The target was the abasic site processing protein from Paracoccaceae.

Target sequence: MPGRIFLDQDGAALADHFGVAPADTPTGVDLAPDEELALVLPGKLITARWGMIPKGAVNARGRPVMEKLVNIRSETLHEKTAFAKIQHNRAVLPASGWYEWTGKTGRKTRWRISAPDQPLLAFAAIYDVWHMPGGRELVSFATLTCEPNADVRDIHHRMPVLLDDPAAWLAGEARPMRPAPDGTLTVEKSEL

Starting minibinder: MDIKDLMKEKGVKSPQLLWVIKEYLRLELREEGIAEPTEEEFIRKFEEILQDPEFRRMLGLPQ

Co-folded model of the target and the binder:
């Protein structure tokens, strides 16, 4: 489950990589939920809030969802009524890599996860839009997760869905929501 | 008192609305050149938008 990413590619580099119009987007060594991050939509690059605020979503008891969503399990996305209207709002969260923690409270080890052969990872995401007065749109998103591959499974029981063809995902093509192939990720102890 | 406490005091009950309205205020303040708003700046902006009937309807407040 990613809850922190790093991104060292600016909006011009992202736009070039994904074939979309450029925009100014943030970079950083420690990007977190509730922040505005770079997000790729079909045909454009925007900034959007990591932590989806699903419009009108209700829980199983029929009450408003009380928590924002950072990650959604890809295995159950199509089964949940809360996502029925937005499950096709496809986006990509670009990242150079992400962090995971192991250990006990007060003695956590941080692990930095990246792909040595890929300077940029494409996390599958879905988004929702709140239409505010005066025509302003507030976009928020959640990343999709899956079971971990061998590289990650000793670190965490979930991993982001990493897209091998982000363009096909954004175009609406059915894609397997599977872990990245074993051996494609490097997991390093991080001092920060 | 912070902006979320004020919004609750004014009758905003939905956690989703609390988050969405604060994010809207942040963006409006950024357009005014305020990148890191104080709670007082958030409160000022919120009191301004309460004058807009469209926002009052969104919040479920009397017109």
């Amino acid at each position: 489950m990613p809850g922190r990413i790093f991104l060292d590619q600016d909006g011009a580099a992202l736009a070039d990589h994904f074939g979309v119009a450029p925009a100014d987007t943030p970079t950083g060594v420690d990007l977190a939920p509730d922040e505005e991050l770079a997000l790729v939509l079909p045909g454009k690059l925007i900034t959007a809030r990591w932590g989806m605020i699903p419009k009108g979503a209700v829980n199983a008891r029929g009450r408003p969802v009380m928590e924002k969503l950072v990650n959604i399990r890809s295995e159950t996305l199509h089964e949940k009524t809360a996502f029925a209207k937005i499950q096709h709002n496809r986006a990509v969260l670009p990242a150079s890599g992400w962090y995971e923690w192991t250990g006990k409270t007060g003695r956590k080890t941080r692990w930095r996860i990246s792909a040595p052969d890929q300077p940029l990872l494409a996390f599958a995401a879905i988004y929702d839009v709140w239409h505010m007065p005066g025509g302003r749109e507030l976009v928020s998103f959640a990343t999709l997760t899956c079971e971990p591959n061998a590289d990650v499974r000793d670190i965490h029981h979930r991993m982001p869905v990493l897209l091998d063809d982000p363009a096909a995902w954004l175009a609406g093509e059915a894609r397997p929501m599977r872990p990245a192939p074993d051996g494609t990720l490097t997991v390093e102890k991080s001092e920060l | 008192m912070d902006i979320k406490d004020l919004m609750k005091e004014k009758g905003v009950k939905s956690p989703q609305l609390l988050w969405v309205i604060k994010e809207y205020l942040r963006l409006e303040l950024r357009e005014e050149g305020i990148a890191e708003p104080t709670e007082e700046e958030f409160i000022r902006k919120f009191e301004e938008i309460l004058q807009d009937p469209e926002f009052r309807r969104m919040l479920g407040l009397p017109q």

All structures and binding effects described here were inferred by computation, not observed in experiments.

The first step was Y24L+E28V+E54K+M58Y. On the binder's second helix, Y24 lay against target M132 and R136, and E28 formed a salt bridge with that arginine. On its fourth helix, E54 and M58 touched target P133, with M58 also reaching M132. As a variant of the starting design, this was predicted to be about equally effective, and it was not kept. V28 met target R136 without a charge pair, while Y58 hydrogen-bonded to the backbone of target H131, so losses and gains may have cancelled.

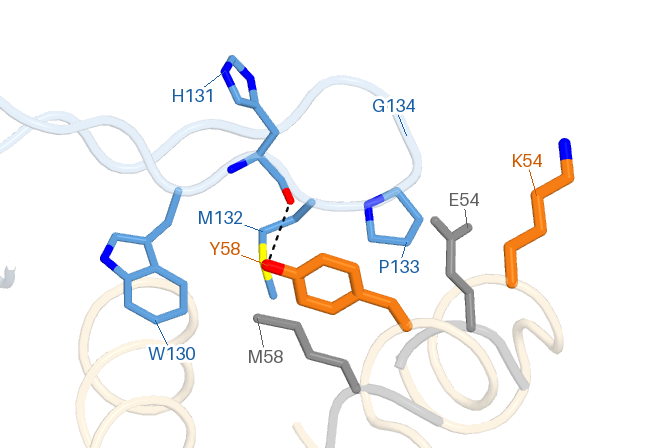
M58Y and E54K beside target H131, M132 and P133, with old side chains gray, new ones orange and target residues blue. Throughout, dashed lines are the polar contacts of just the one model drawn; only those that persist from model to model count as bonds in the text.

The second step, Y24M+L27V+E31V+E54I, changed binder Y24, L27 and E31, which all met target R136, and E54, which touched target P133. The variant looked like a worse binder in the prediction than the running best, still the starting design. It could not be placed reliably on the target, so no contacts explained the loss.

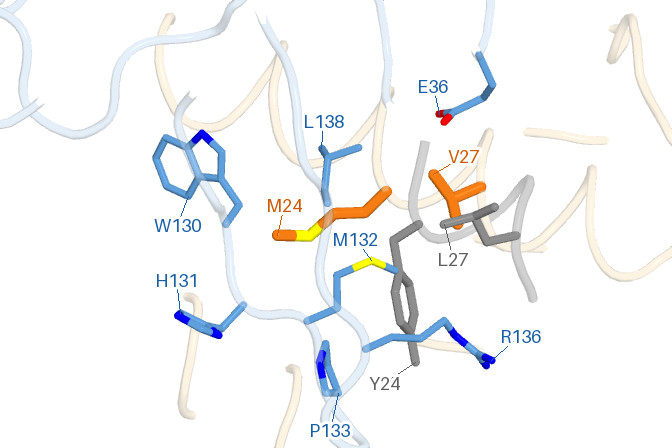
Y24M and L27V near target M132, R136 and L138.

In L17P+Y24F+E28G+E54R, binder L17 had only grazed target W130, while Y24 and E28 had engaged target R136 and E54 had met target P133. In terms of predicted binding, this was a step backward. No dependable pose emerged. Proline and glycine may have unsettled the second helix, though neither was tested alone.

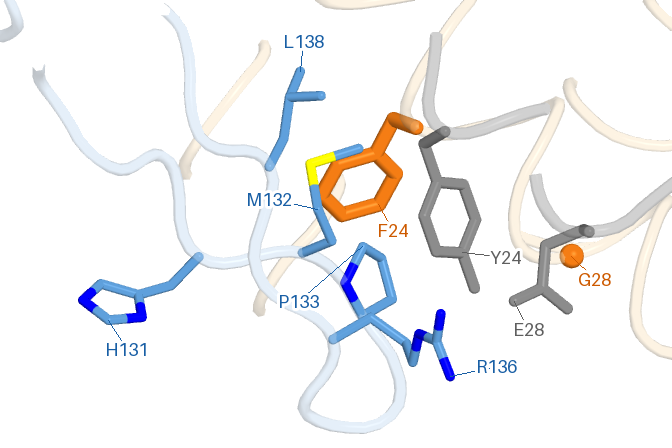
Y24F and E28G near target M132, R136 and L138.

L17M+W19R+L27I again altered binder L17, along with W19, which rested on target I53, E67 and K68, and L27, which rested on target R136 and L138. The set was computed to be unfavorable for binding. The bound arrangement was uncertain, but trading a broad aromatic ring for a flexible, charged side chain was a plausible cost.

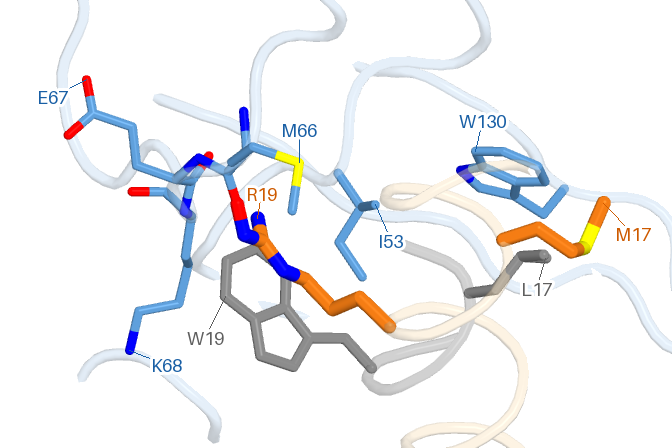
W19R and L17M with target I53, E67, K68 and W130.

E31Q removed the charge from a binder glutamate paired with target R136. By the model's reckoning, the variant was about as good a binder as the running best, and it was not adopted. Q31 hydrogen-bonded to the same arginine, suggesting that a neutral polar partner sufficed there.

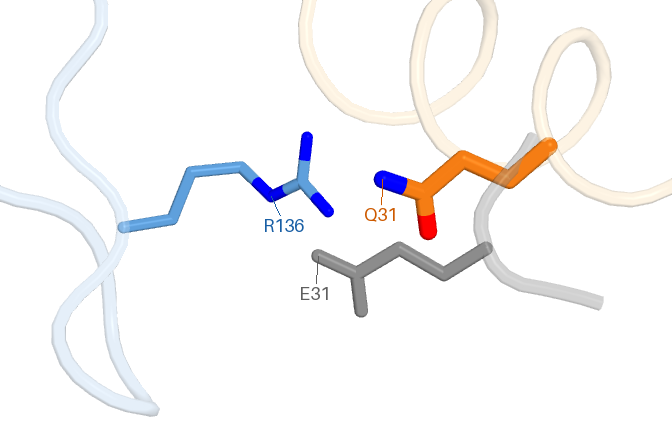
E31Q beside target R136.

Y24V shortened the binder side chain lying across target M132 and R136. The binder bearing it was expected to stick better, and it became the running best. V24 still touched target R136, while binder L17, V20 and L27 gained contacts with target M132, L138 and E36, respectively, and binder E31 lost its salt bridge. The smaller residue may have let the helix settle differently.

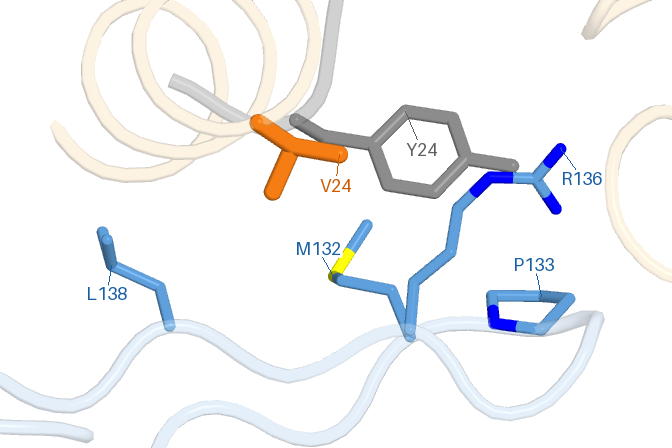
Y24V among target M132, R136 and L138.

Next came E23P+E31D+D52N+M58L. Binder E23 had paired with target R49 and touched L138, and binder E31 now lacked a steady partner. D52, in a binder loop, had paired with target R136, and M58 had lain on target M132 and P133. As a variant of the running best, this was a stronger predicted binder, and it was carried forward. P23 stayed against target R49 and L138 without the salt bridge, D31 took over from position 52 in pairing with target R136, and L58 kept target P133. An acid at position 23 thus seemed dispensable, although no single mutation could be credited.

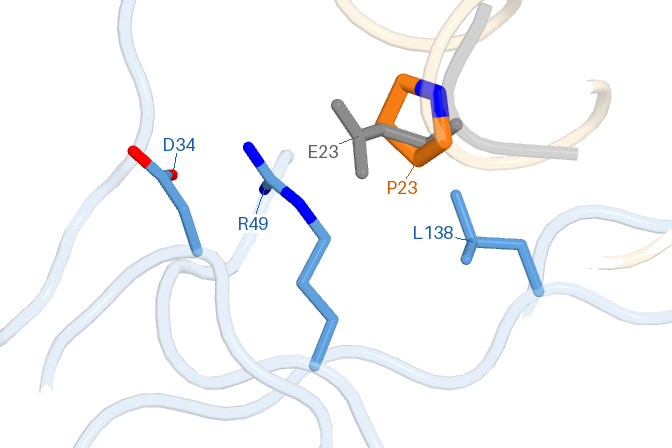
E23P near target D34, R49 and L138.

P23Y+V24Y+L27V changed binder residues that all touched target L138. P23 had also met target R49, V24 target M132, and L27 target E36 and R136. The modelled variant looked like a far better binder and became the running best. Y23 fitted against target E36, R49, L138 and V139 and hydrogen-bonded to the backbones of R49 and V139. The restored Y24 covered target M132, R136 and L138, V27 touched target R136, and binder R30 gained a salt bridge with target E36. Anchoring a tyrosine on the target's strands probably helped, though the mutations were not separated.

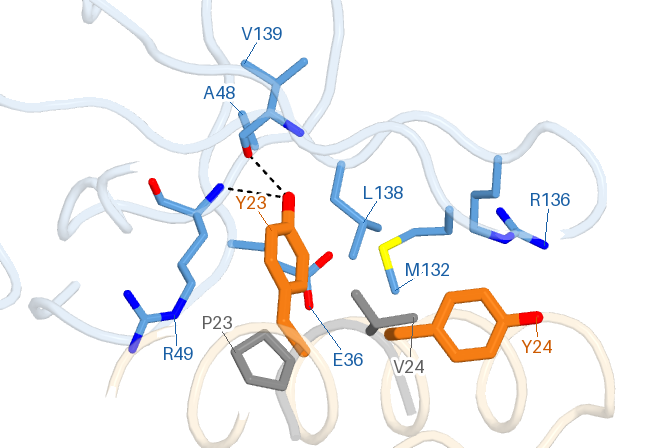
P23Y and V24Y with target E36, R49, M132, L138 and V139.

R30Y replaced the binder arginine paired with target E36. In terms of computed binding, it was a long step backward. Y30 found no lasting partner, and a new hydrogen bond from binder Y23 to target E36 apparently could not make up for the charge pair.

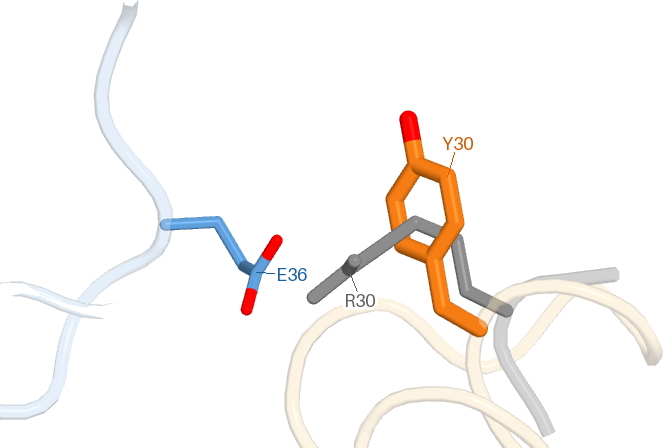
R30Y beside target E36.

F55Q altered a residue of the binder's fourth helix that leaned on target P133. It was predicted to be strongly unfavorable for binding. Q55 still touched the proline, but binder Y23 lost its hydrogen bonds to the target backbone. The phenyl ring, a good match for proline's nonpolar face, may also have helped hold the binder in register.

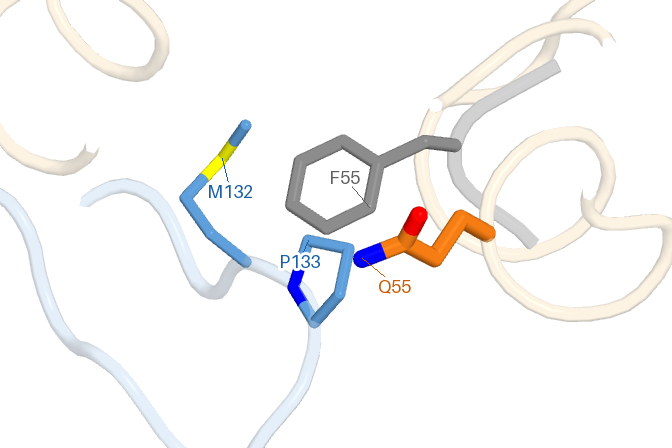
F55Q near target M132 and P133.

Y23F deleted only the hydroxyl of the binder tyrosine bonded to the backbones of target R49 and V139. By the model's reckoning, the variant was a weaker binder than the running best. F23 kept the same neighbors but lost the hydrogen bonds, which implied that the hydroxyl contributed beyond the packing of the ring.

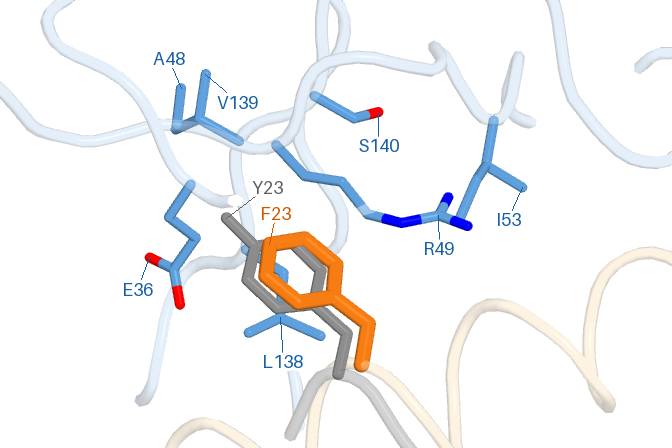
Y23F among target E36, R49, L138 and V139.

L17E+W19Y+Y23E+Y24M ran along the binder's second helix, where L17 had touched target W130, W19 target I53 and the M66 to K68 loop, and both tyrosines target L138 and its surroundings. The binder bearing these mutations was expected to stick far worse than the running best. Its placement was unresolved, but putting acids on largely nonpolar surfaces, one of them near target E36, was a likely penalty.

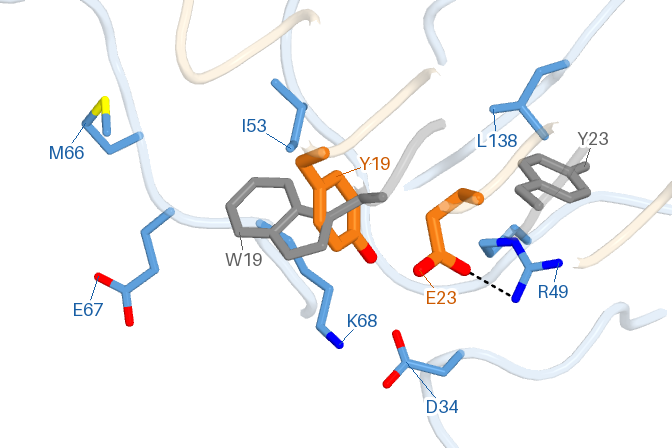
Y23E and W19Y with target R49, I53, M66, K68 and L138.

E28Y exchanged a binder glutamate that formed a salt bridge with target R136. As a variant of the running best, it was a much weaker predicted binder. Y28 merely brushed the arginine, and binder Y23 lost its hydrogen bond to target R49. Losing the charge pair may have loosened the neighboring anchor too.

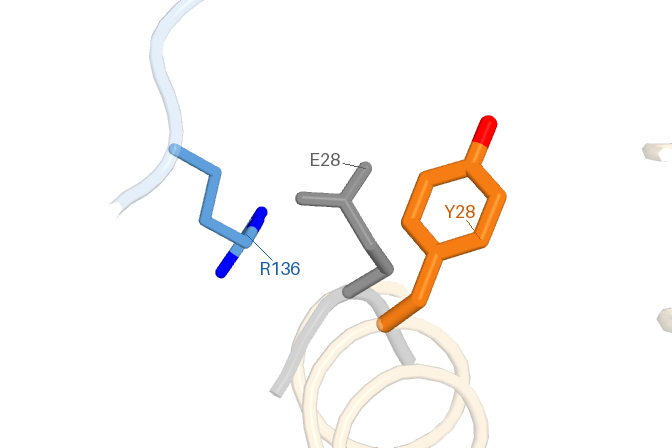
E28Y beside target R136.

V20I+V27Y+E28Y combined that mutation with larger side chains for binder V20, which sat on target I53 and W130, and V27, which sat on target R136. The variant looked like a far worse binder in the prediction. I20 extended to target L138 and Y27 to target E36 and L138, but Y28 made no stable contact. The added packing evidently did not rescue a design lacking the E28 salt bridge.

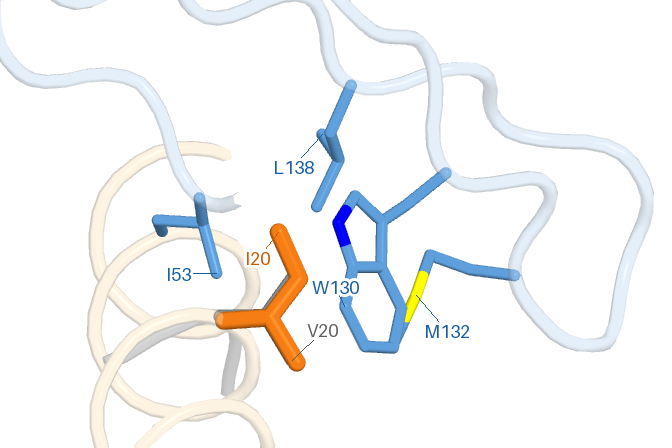
V20I among target I53, W130, M132 and L138.

L17F enlarged the binder leucine resting on target W130. In terms of predicted binding, it was a large setback. F17 still met the tryptophan, while binder Q16 lost contact with target M66 and binder L58 with target M132. The ring may have nudged the binder aside, but these modest changes did not explain the size of the loss.

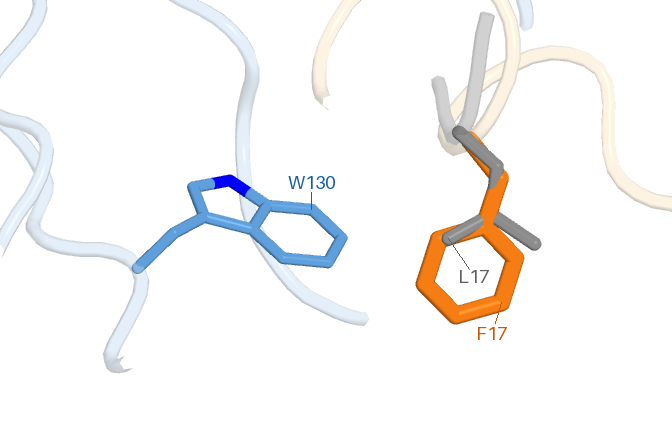
L17F beside target W130.

Q16T+Y23S+R30H replaced binder Q16, which had bonded to the backbone of target V65 amid I53, P64, M66 and W130, along with Y23 on the target's strands and R30, the partner of target E36. The combination was computed to be highly unfavorable for binding. T16 bonded to the backbone of target M66 instead, S23 reached only target R49, and H30 had no steady partner. The shorter side chains probably could not span the same gaps, though their separate costs were unknown.

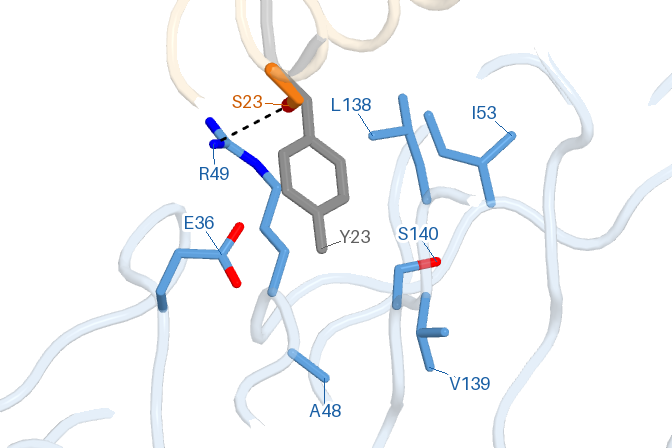
Y23S near target E36, R49, L138 and V139.

The best design overall came from the eighth step. It carried E23Y+L27V+E31D+D52N+M58L, with position 24 back at tyrosine, and was predicted to bind far better than the start, through a confidently modelled interface.

Final sequence: MDIKDLMKEKGVKSPQLLWVIKYYLRVELRDEGIAEPTEEEFIRKFEEILQNPEFRRLLGLPQ

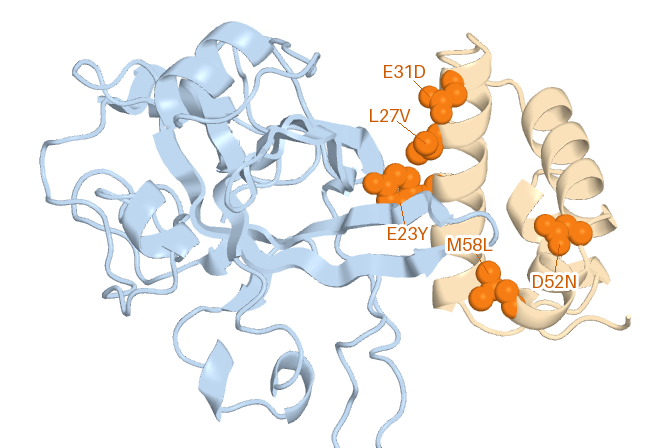
The whole final complex, with the target pale blue, the binder pale orange and side chains that differ from the start as orange spheres.

The predictions favored an interface carried by the binder's second helix, with a tyrosine at position 23 whose ring lay on the target's strands and whose hydroxyl reached the backbones of target R49 and V139. Binder Q16 supplied another backbone hydrogen bond, while L17, W19 and V20 covered the nonpolar patch around target I53, M66 and W130. Charges were best matched by binder R30 opposite target E36 and binder E28 and D31 opposite target R136, although glutamine at 31 was tolerated in the starting design. On the fourth helix, nonpolar F55 and L58 suited target P133. Binder position 24 appeared to depend on context, accepting valine or tyrosine. The predictions argued against tyrosine in place of the charges at 28 and 30, phenylalanine at 17, glutamine at 55, and removal of the hydroxyl from Y23.